Minibinder variants against an HxlR family transcriptional regulator

The target is an HxlR family transcriptional regulator.

Target sequence: MTSSVTTYQCSVTATVDVAGGKWKPLIVHYLMDGTKRYGELRRLIGTVTQRSLTLQLRELELDGIVIREVFAEVPPRVEYTLTEFGRTLAPVLDAMKAWGDAYIERLGHPVLRESRADR

Starting binder sequence: PRREVRRIVERYMRGYYRYSRRLGRSDEDDDDYFIADLYEAEAEVARRFGAEVGRQAEDEMIVEYFDLDQ

A model of the two together, with the target as the first chain:
Amino acid sequence: MTSSVTTYQCSVTATVDVAGGKWKPLIVHYLMDGTKRYGELRRLIGTVTQRSLTLQLRELELDGIVIREVFAEVPPRVEYTLTEFGRTLAPVLDAMKAWGDAYIERLGHPVLRESRADR
Amino acid sequence: PRREVRRIVERYMRGYYRYSRRLGRSDEDDDDYFIADLYEAEAEVARRFGAEVGRQAEDEMIVEYFDLDQ
């Protein structure tokens, strides 16, 4: 099996390649309720650097998830919008969030429960 | 052409990055000016050397000049 062509070991890998990682899920999340300017996205995410946000947005654009629109003003206004295809990630993000919520709840119960929670 | 592309990119981004030197971070307005300057640099390169070269310059600038995460 070659992993460098159109073949993935699992279709989950394709999803991770497109929308996984530290920042892409958050970017897509914040774009679900409408178009955002670059600075607005960075403020909403909070801790992302200019470099990381720009690279992540470019990758999402190349994968057809996000559209960059540039309006001829001085200086140009740059906005980002989910494509129709990009919006289909909503149930994926919902599932990731639901699983994450359950995982965080589990952390409120110490790992000691695995081996000697009774003690 | 690569040297000229780099010089063009540096001219645009130097203006913006005098602001970020104060705190090593930026606010919403600075961010919007940053991305506008990046777009203008790409557009200038594209006008002089073609769209593909302009897009490559943007990629290289992101990796080379603004990498504070590495």

All structures and binding effects described here are computed predictions, not measurements.

The first design carries Glu58Met in helix 3 of the binder, where the glutamate forms salt bridges with target Arg58 and Arg68. The mutation is predicted to strengthen binding, and this design becomes the parent sequence. Met58 packs against target Arg58, and binder Tyr39 now packs against and hydrogen bonds to the same arginine, while binder Glu42 loses its salt bridge to target Arg68. Packing around the long arginine side chain may be worth more here than the lost charge pairs.

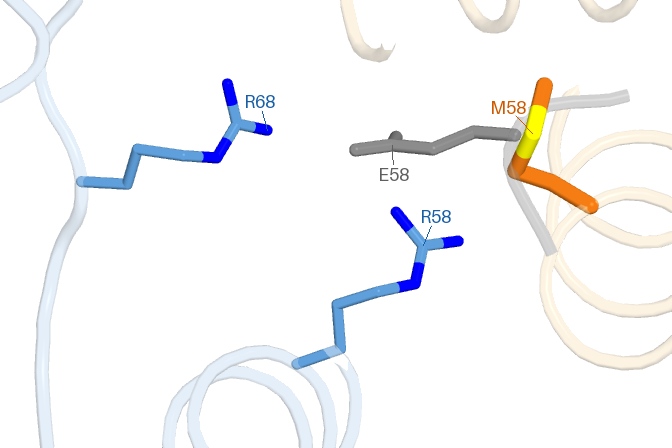
Glu58Met beside target Arg58 and Arg68, with the old side chain in gray, the new one in orange and target residues in blue. Dashes in these pictures mark polar contacts in a single prediction; a bond that most other predictions lack is treated as absent in the text.

Asp31Leu, in helix 2, replaces an aspartate that rests against target Tyr38 and Gly39, pairs with Arg42 and hydrogen bonds to Gln50. This design is modelled to bind more loosely than the parent sequence and is set aside. Leucine touches the same target residues but can form neither polar interaction, which probably explains the loss. Binder Tyr16 and Phe34 also lose their contacts with target Gln50.

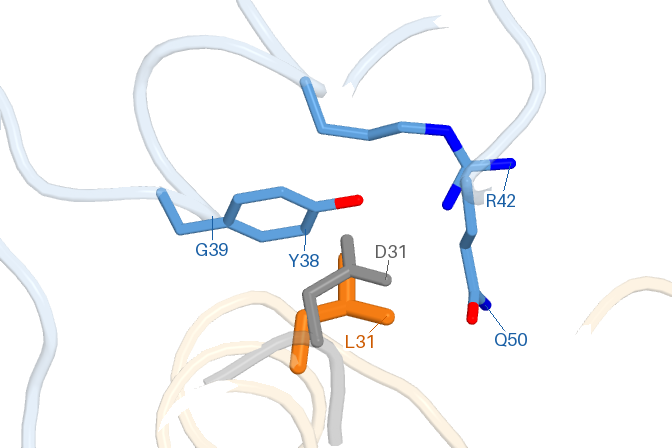
Asp31Leu with target Tyr38, Gly39, Arg42 and Gln50.

Asp32Asn removes the charge from a binder residue that forms a salt bridge with target Arg37 and a hydrogen bond to the backbone of Gly39. The predicted affinity hardly moves, so Asp32 stays. Asparagine gives up the salt bridge but keeps the backbone hydrogen bond, suggesting that the charge itself contributes little at this position.

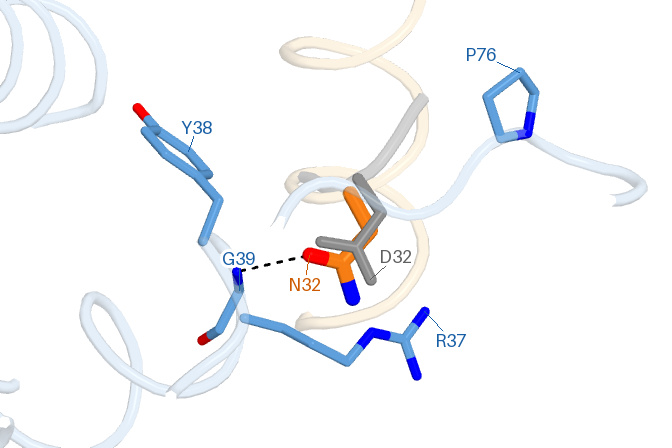
Asp32Asn with target Arg37, Tyr38, Gly39 and Pro76.

The next design combines Phe34Arg and Tyr39Gly in helix 2. Phe34 lies against target Tyr38 and Gln50, while binder Tyr39 hydrogen bonds to target Arg58 and packs against both Arg58 and Arg68. The pair greatly destabilizes the modelled complex and is dropped. The binder cannot be placed reliably, so its new contacts are unknown. Glycine removes the aromatic ring and tends to weaken helices, and arginine adds positive charge near an arginine-rich surface, but either mutation or both could be responsible.

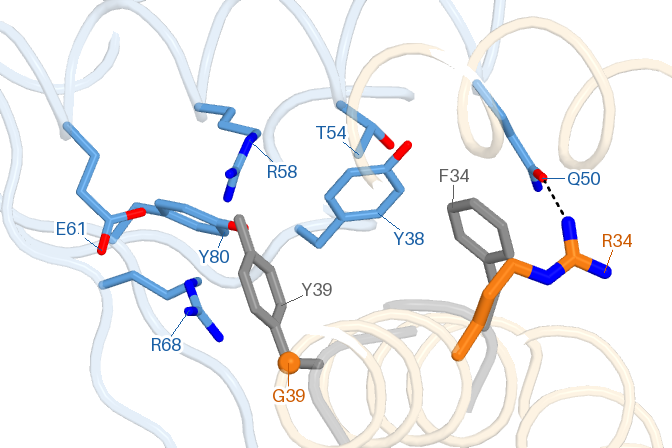
Phe34Arg and Tyr39Gly with target Tyr38, Gln50, Thr54, Arg58, Glu61, Arg68 and Tyr80.

Ile62Phe comes together with Gln70Asn. Ile62, in helix 3, sits against target Arg51, Leu55 and Arg58, whereas the binder's terminal Gln70 only grazes target Thr49. The mutations are predicted to weaken binding, and neither is kept. The modelled arrangement is too uncertain to read contacts from. A bulky ring may fit poorly in the space that isoleucine fills, although its effect cannot be separated from that of Gln70Asn.

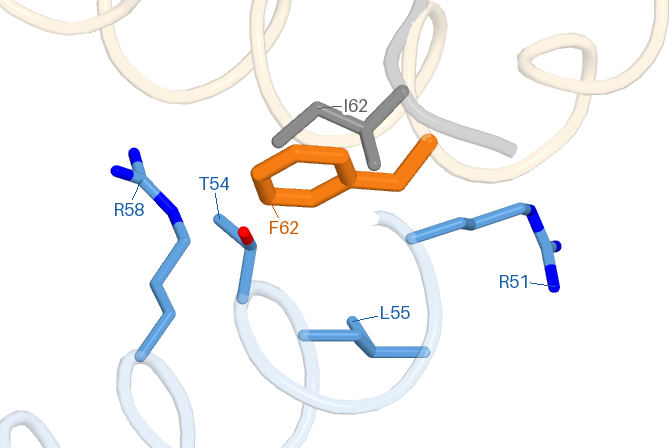
Ile62Phe with target Arg51, Thr54, Leu55 and Arg58.

Asp27Arg and Asp37Thr replace helix 2 aspartates that have no consistent contact with the target. This design is computed to bind more tightly and becomes the parent sequence. Contacts at the mutated sites do not explain why: Thr37 stays clear of the target, and Arg27 comes near the like charge of target Arg42. The benefit may be indirect, since binder Asp32 now touches target Arg77 and hydrogen bonds to the backbone of Val78, and binder Phe66 reaches target Gln50, though some other contacts are lost.

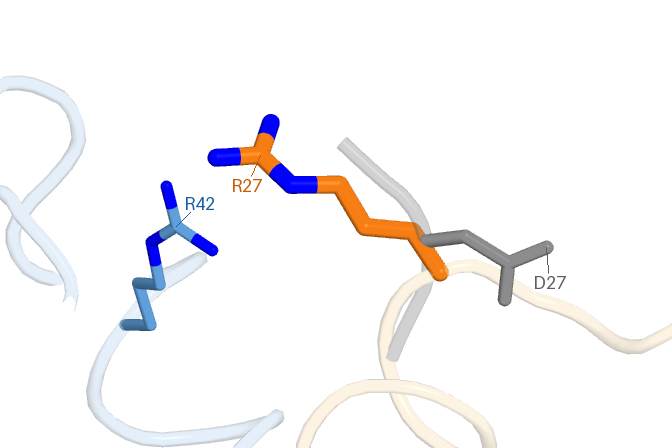
Asp27Arg with target Arg42.

Asp29Trp and Ala36Val also fall in helix 2, where Asp29 forms a salt bridge with target Arg37 and Ala36 lies against target Pro76. Under these mutations the predicted affinity moves downward, and the parent sequence stands. Tryptophan finds no lasting partner, while valine touches target Val70 as well as Pro76. Binder Asp32 loses its hydrogen bond to the backbone of target Gly39. The cost could come from the missing salt bridge, from the larger valine nudging the helix, or from both.

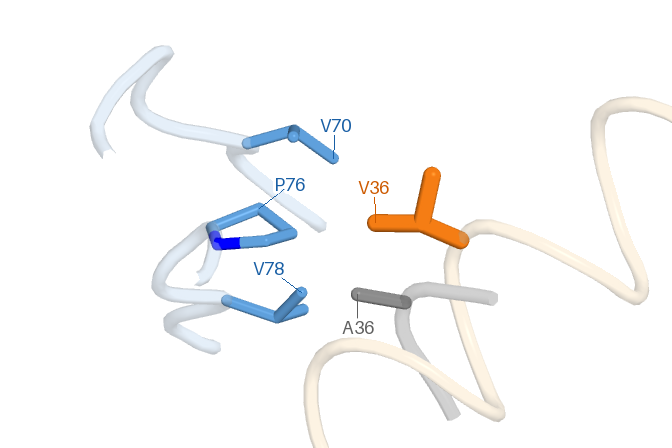
Ala36Val with target Val70, Pro76 and Val78.

Arg25Leu changes a residue in the loop between binder helices 1 and 2, where the arginine makes no regular contact with the target. The mutation stabilizes the modelled complex and is carried forward. Leu25 packs against target Pro75, and a nonpolar side chain covering the proline ring is a likely source of the gain. Elsewhere, target Arg58 regains a hydrogen bond with binder Tyr39 and loses its salt bridge with binder Asp59.

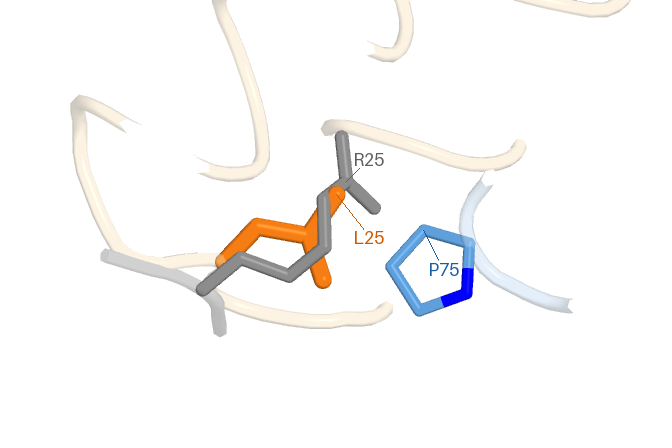
Arg25Leu with target Pro75.

Tyr19Leu in helix 1 is paired with Tyr33Ala in helix 2. Tyr19 has no settled contact with the target, and Tyr33 leans on target Pro76. Together the mutations are predicted to strengthen binding, and both enter the parent sequence. Leu19 now reaches Pro76, while Ala33 still touches it. Trimming one ring may make room for leucine to meet this nonpolar target loop, but neither mutation is tested alone.

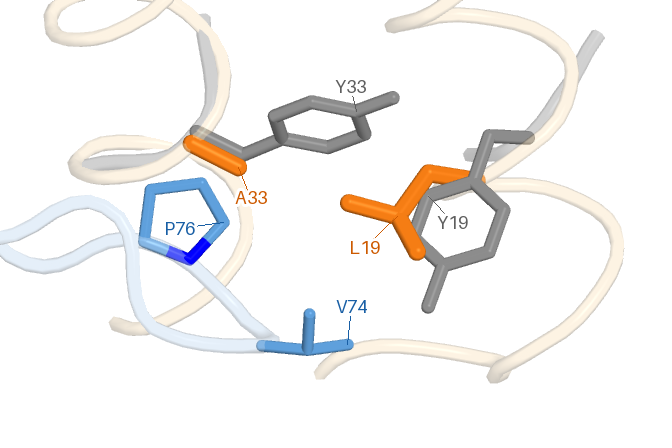
Tyr19Leu and Tyr33Ala with target Val74 and Pro76.

Asp32Asn returns, this time with Phe66Leu in the binder's C-terminal loop. Asp32 now touches target Arg37 and Arg77, forms a salt bridge with the former, and hydrogen bonds to the backbones of Gly39 and Val78. Binder Phe66 lies against target Gln50, Arg51 and Thr54. The design is expected to bind much like the parent sequence and is not adopted. Asn32 hydrogen bonds to the target backbone at Tyr38 and Val78, and Leu66 keeps the partners of the phenylalanine. Both replacements appear to preserve what matters at their positions.

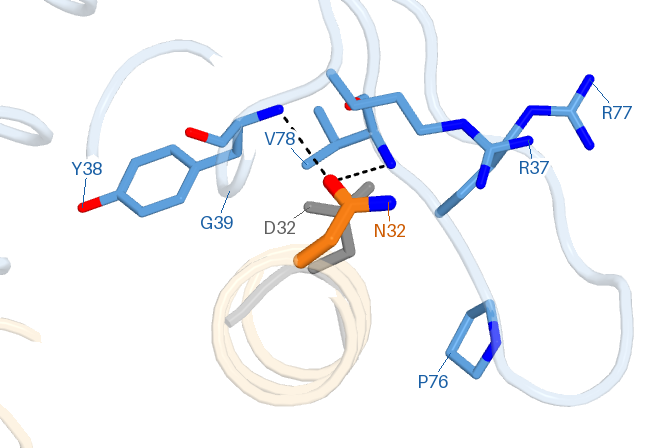
Asp32Asn with target Arg37, Tyr38, Gly39, Pro76, Arg77 and Val78.

Asp31Asn and Ile35Leu sit a turn apart on helix 2. Asp31 touches target Tyr38 and Gly39 and makes polar bonds to Arg42 and Gln50, while binder Ile35 packs against target Tyr38 and Val78. The computed affinity falls, and the pair is discarded. Leu35 keeps the same partners, but Asn31 has only a hydrogen bond to Arg42 in place of the salt bridge and loses Gly39 and Gln50. Taken with Asp31Leu, this points to a need for the carboxylate at binder position 31.

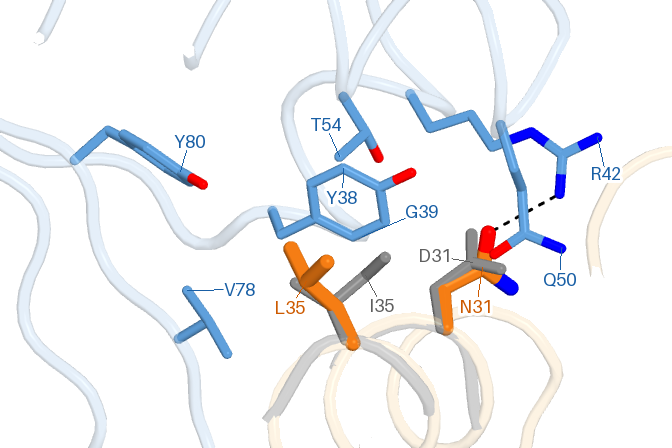
Asp31Asn and Ile35Leu with target Tyr38, Gly39, Arg42, Gln50, Thr54, Val78 and Tyr80.

Phe34Leu and Phe66Leu replace binder rings that both touch target Gln50, with Phe66 also meeting target Arg51 and Thr54. The predicted outcome is a more stable complex, and this design becomes the parent sequence. Leu34 only brushes Gln50, while Leu66 retains the packing and adds a hydrogen bond from its backbone to Arg51. The backbone of binder Val63 also bonds to that arginine, and binder Ile62 reaches target Thr54. Smaller side chains may let this region settle closer. Phe66Leu brought no gain alongside Asp32Asn, so the benefit may depend on Phe34Leu or on the combination.

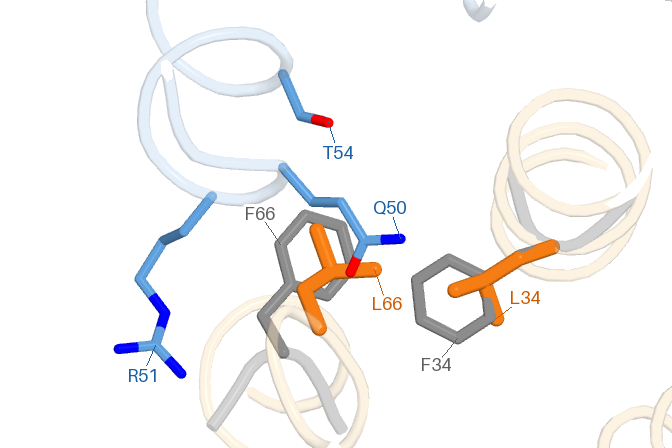
Phe34Leu and Phe66Leu with target Gln50, Arg51 and Thr54.

Glu40Asp in helix 2 is combined with Asp67Thr in the C-terminal loop. Glu40 just skims target Val70 and Ala72. Binder Asp67 touches target Thr49 and Gln50, bonds through its own backbone to Gln50, and hydrogen bonds to the backbones of Gln50 and Arg51. The mutations leave predicted binding about unchanged and are not kept. Asp40 remains marginal, and Thr67 uses its backbone to bond to target Gln50 and Arg51, which may make the aspartate side chain dispensable.

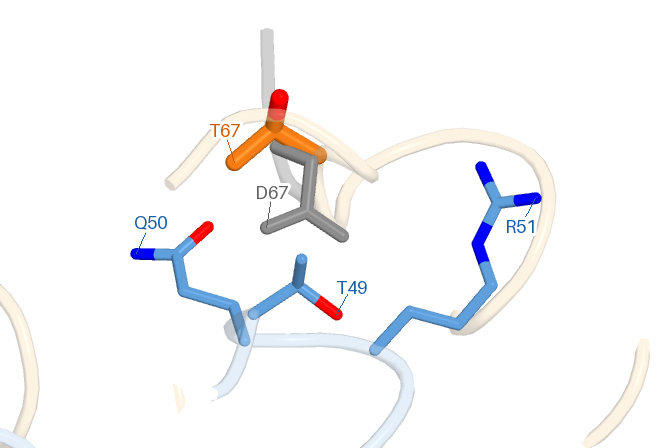
Asp67Thr with target Thr49, Gln50 and Arg51.

Another design pairs Arg27Glu with Asp67Pro. Binder Arg27 makes only glancing contact with target Arg42, and binder Asp67 engages target Thr49, Gln50 and Arg51 as before. Modelled binding is about as tight as that of the parent sequence, which is retained. Glu27 forms a salt bridge with Arg42, whereas Pro67 loses the hydrogen bonds and scarcely reaches Thr49 and Arg51. A gain and a loss may cancel, or both positions may matter little.

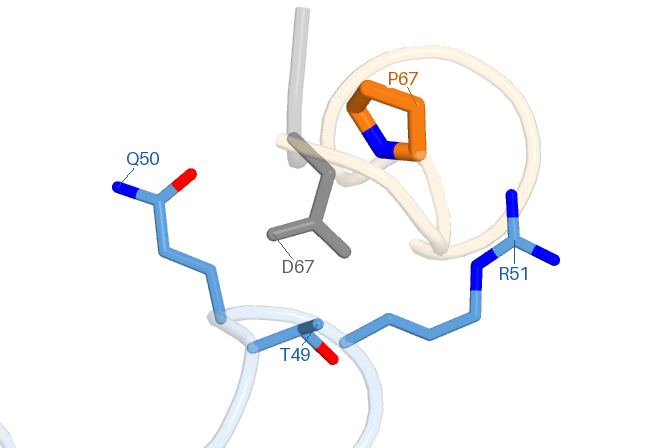
Asp67Pro with target Thr49, Gln50 and Arg51.

Ile35Leu is next made alone, at the helix 2 position that packs against target Tyr38 and Val78. The predicted affinity stays about level, and Ile35 remains. Leucine holds those contacts and also touches target Thr54, so this patch seems to accept either branched shape. Although the parent sequence has changed in between, the result supports Asp31Asn as the cause of the loss when the two were combined.

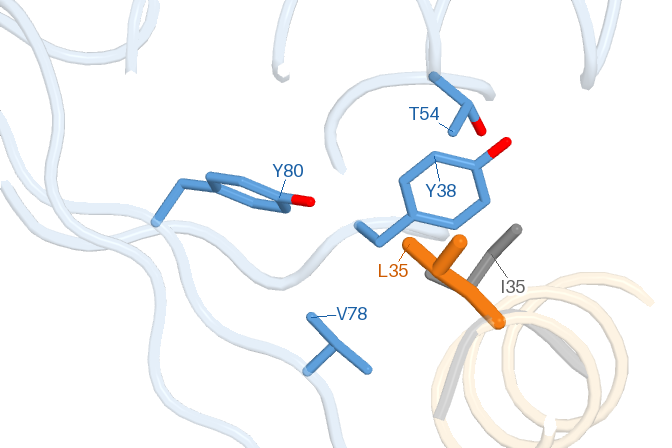
Ile35Leu with target Tyr38, Thr54, Val78 and Tyr80.

Leu23Ile in helix 1 comes with Ala33Met in helix 2. Leu23 rests on target Pro75, and Ala33 by now only lightly touches target Pro76. The pair leaves the computed stability of the complex essentially unchanged and is not carried forward. Ile23 loses Pro75 and merely grazes target Val74, while Met33 packs against Pro76. Better coverage of one proline may offset poorer coverage of the other.

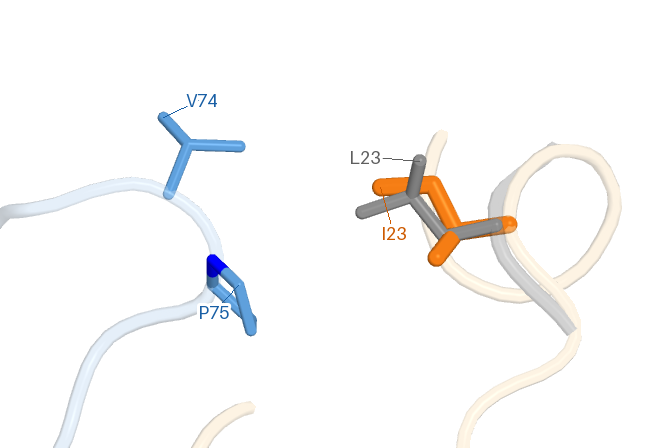
Leu23Ile with target Val74 and Pro75.

The best design overall carries Tyr19Leu, Arg25Leu, Asp27Arg, Tyr33Ala, Phe34Leu, Asp37Thr, Glu58Met and Phe66Leu. It is predicted to bind far better than the starting sequence, and its interface is modelled with confidence.

Final binder sequence: PRREVRRIVERYMRGYYRLSRRLGLSREDDDDALIATLYEAEAEVARRFGAEVGRQAMDEMIVEYLDLDQ

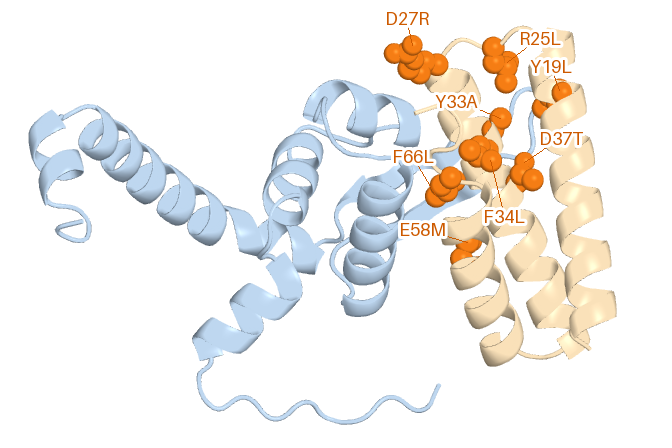
The whole final complex, with the target in pale blue, the binder in pale orange and the side chains that differ from the start as orange spheres.

Against this target, the predictions favor an acidic stretch of helix 2, with binder Glu28, Asp29, Asp31 and Asp32 facing target Arg37, Arg42 and Arg43. Aspartate is the clearest preference at position 31, where it links target Arg42 and Gln50. Position 32 accepts aspartate or asparagine, both of which hydrogen bond to the target backbone.

Around this polar center, the predictions favor mostly nonpolar side chains of moderate size. Binder leucines 19, 23 and 25, along with Ala36, cover target Pro75 and Pro76, and isoleucine or leucine at binder position 35 meets target Tyr38 and Val78. Binder Tyr39 and Met58 pack around target Arg58. Binder Ile62 and Leu66 lie along the target helix bearing Arg51 and Thr54, with leucines at 34 and 66 jointly preferred to phenylalanines. Binder positions 33, 40 and 67 appear tolerant.

The predictions argue against removing the carboxylate at binder position 31 and, most strongly, against combining Phe34Arg with Tyr39Gly. Bulkier residues at binder positions 29, 36 and 62 also call for caution, although each was tested only alongside another mutation.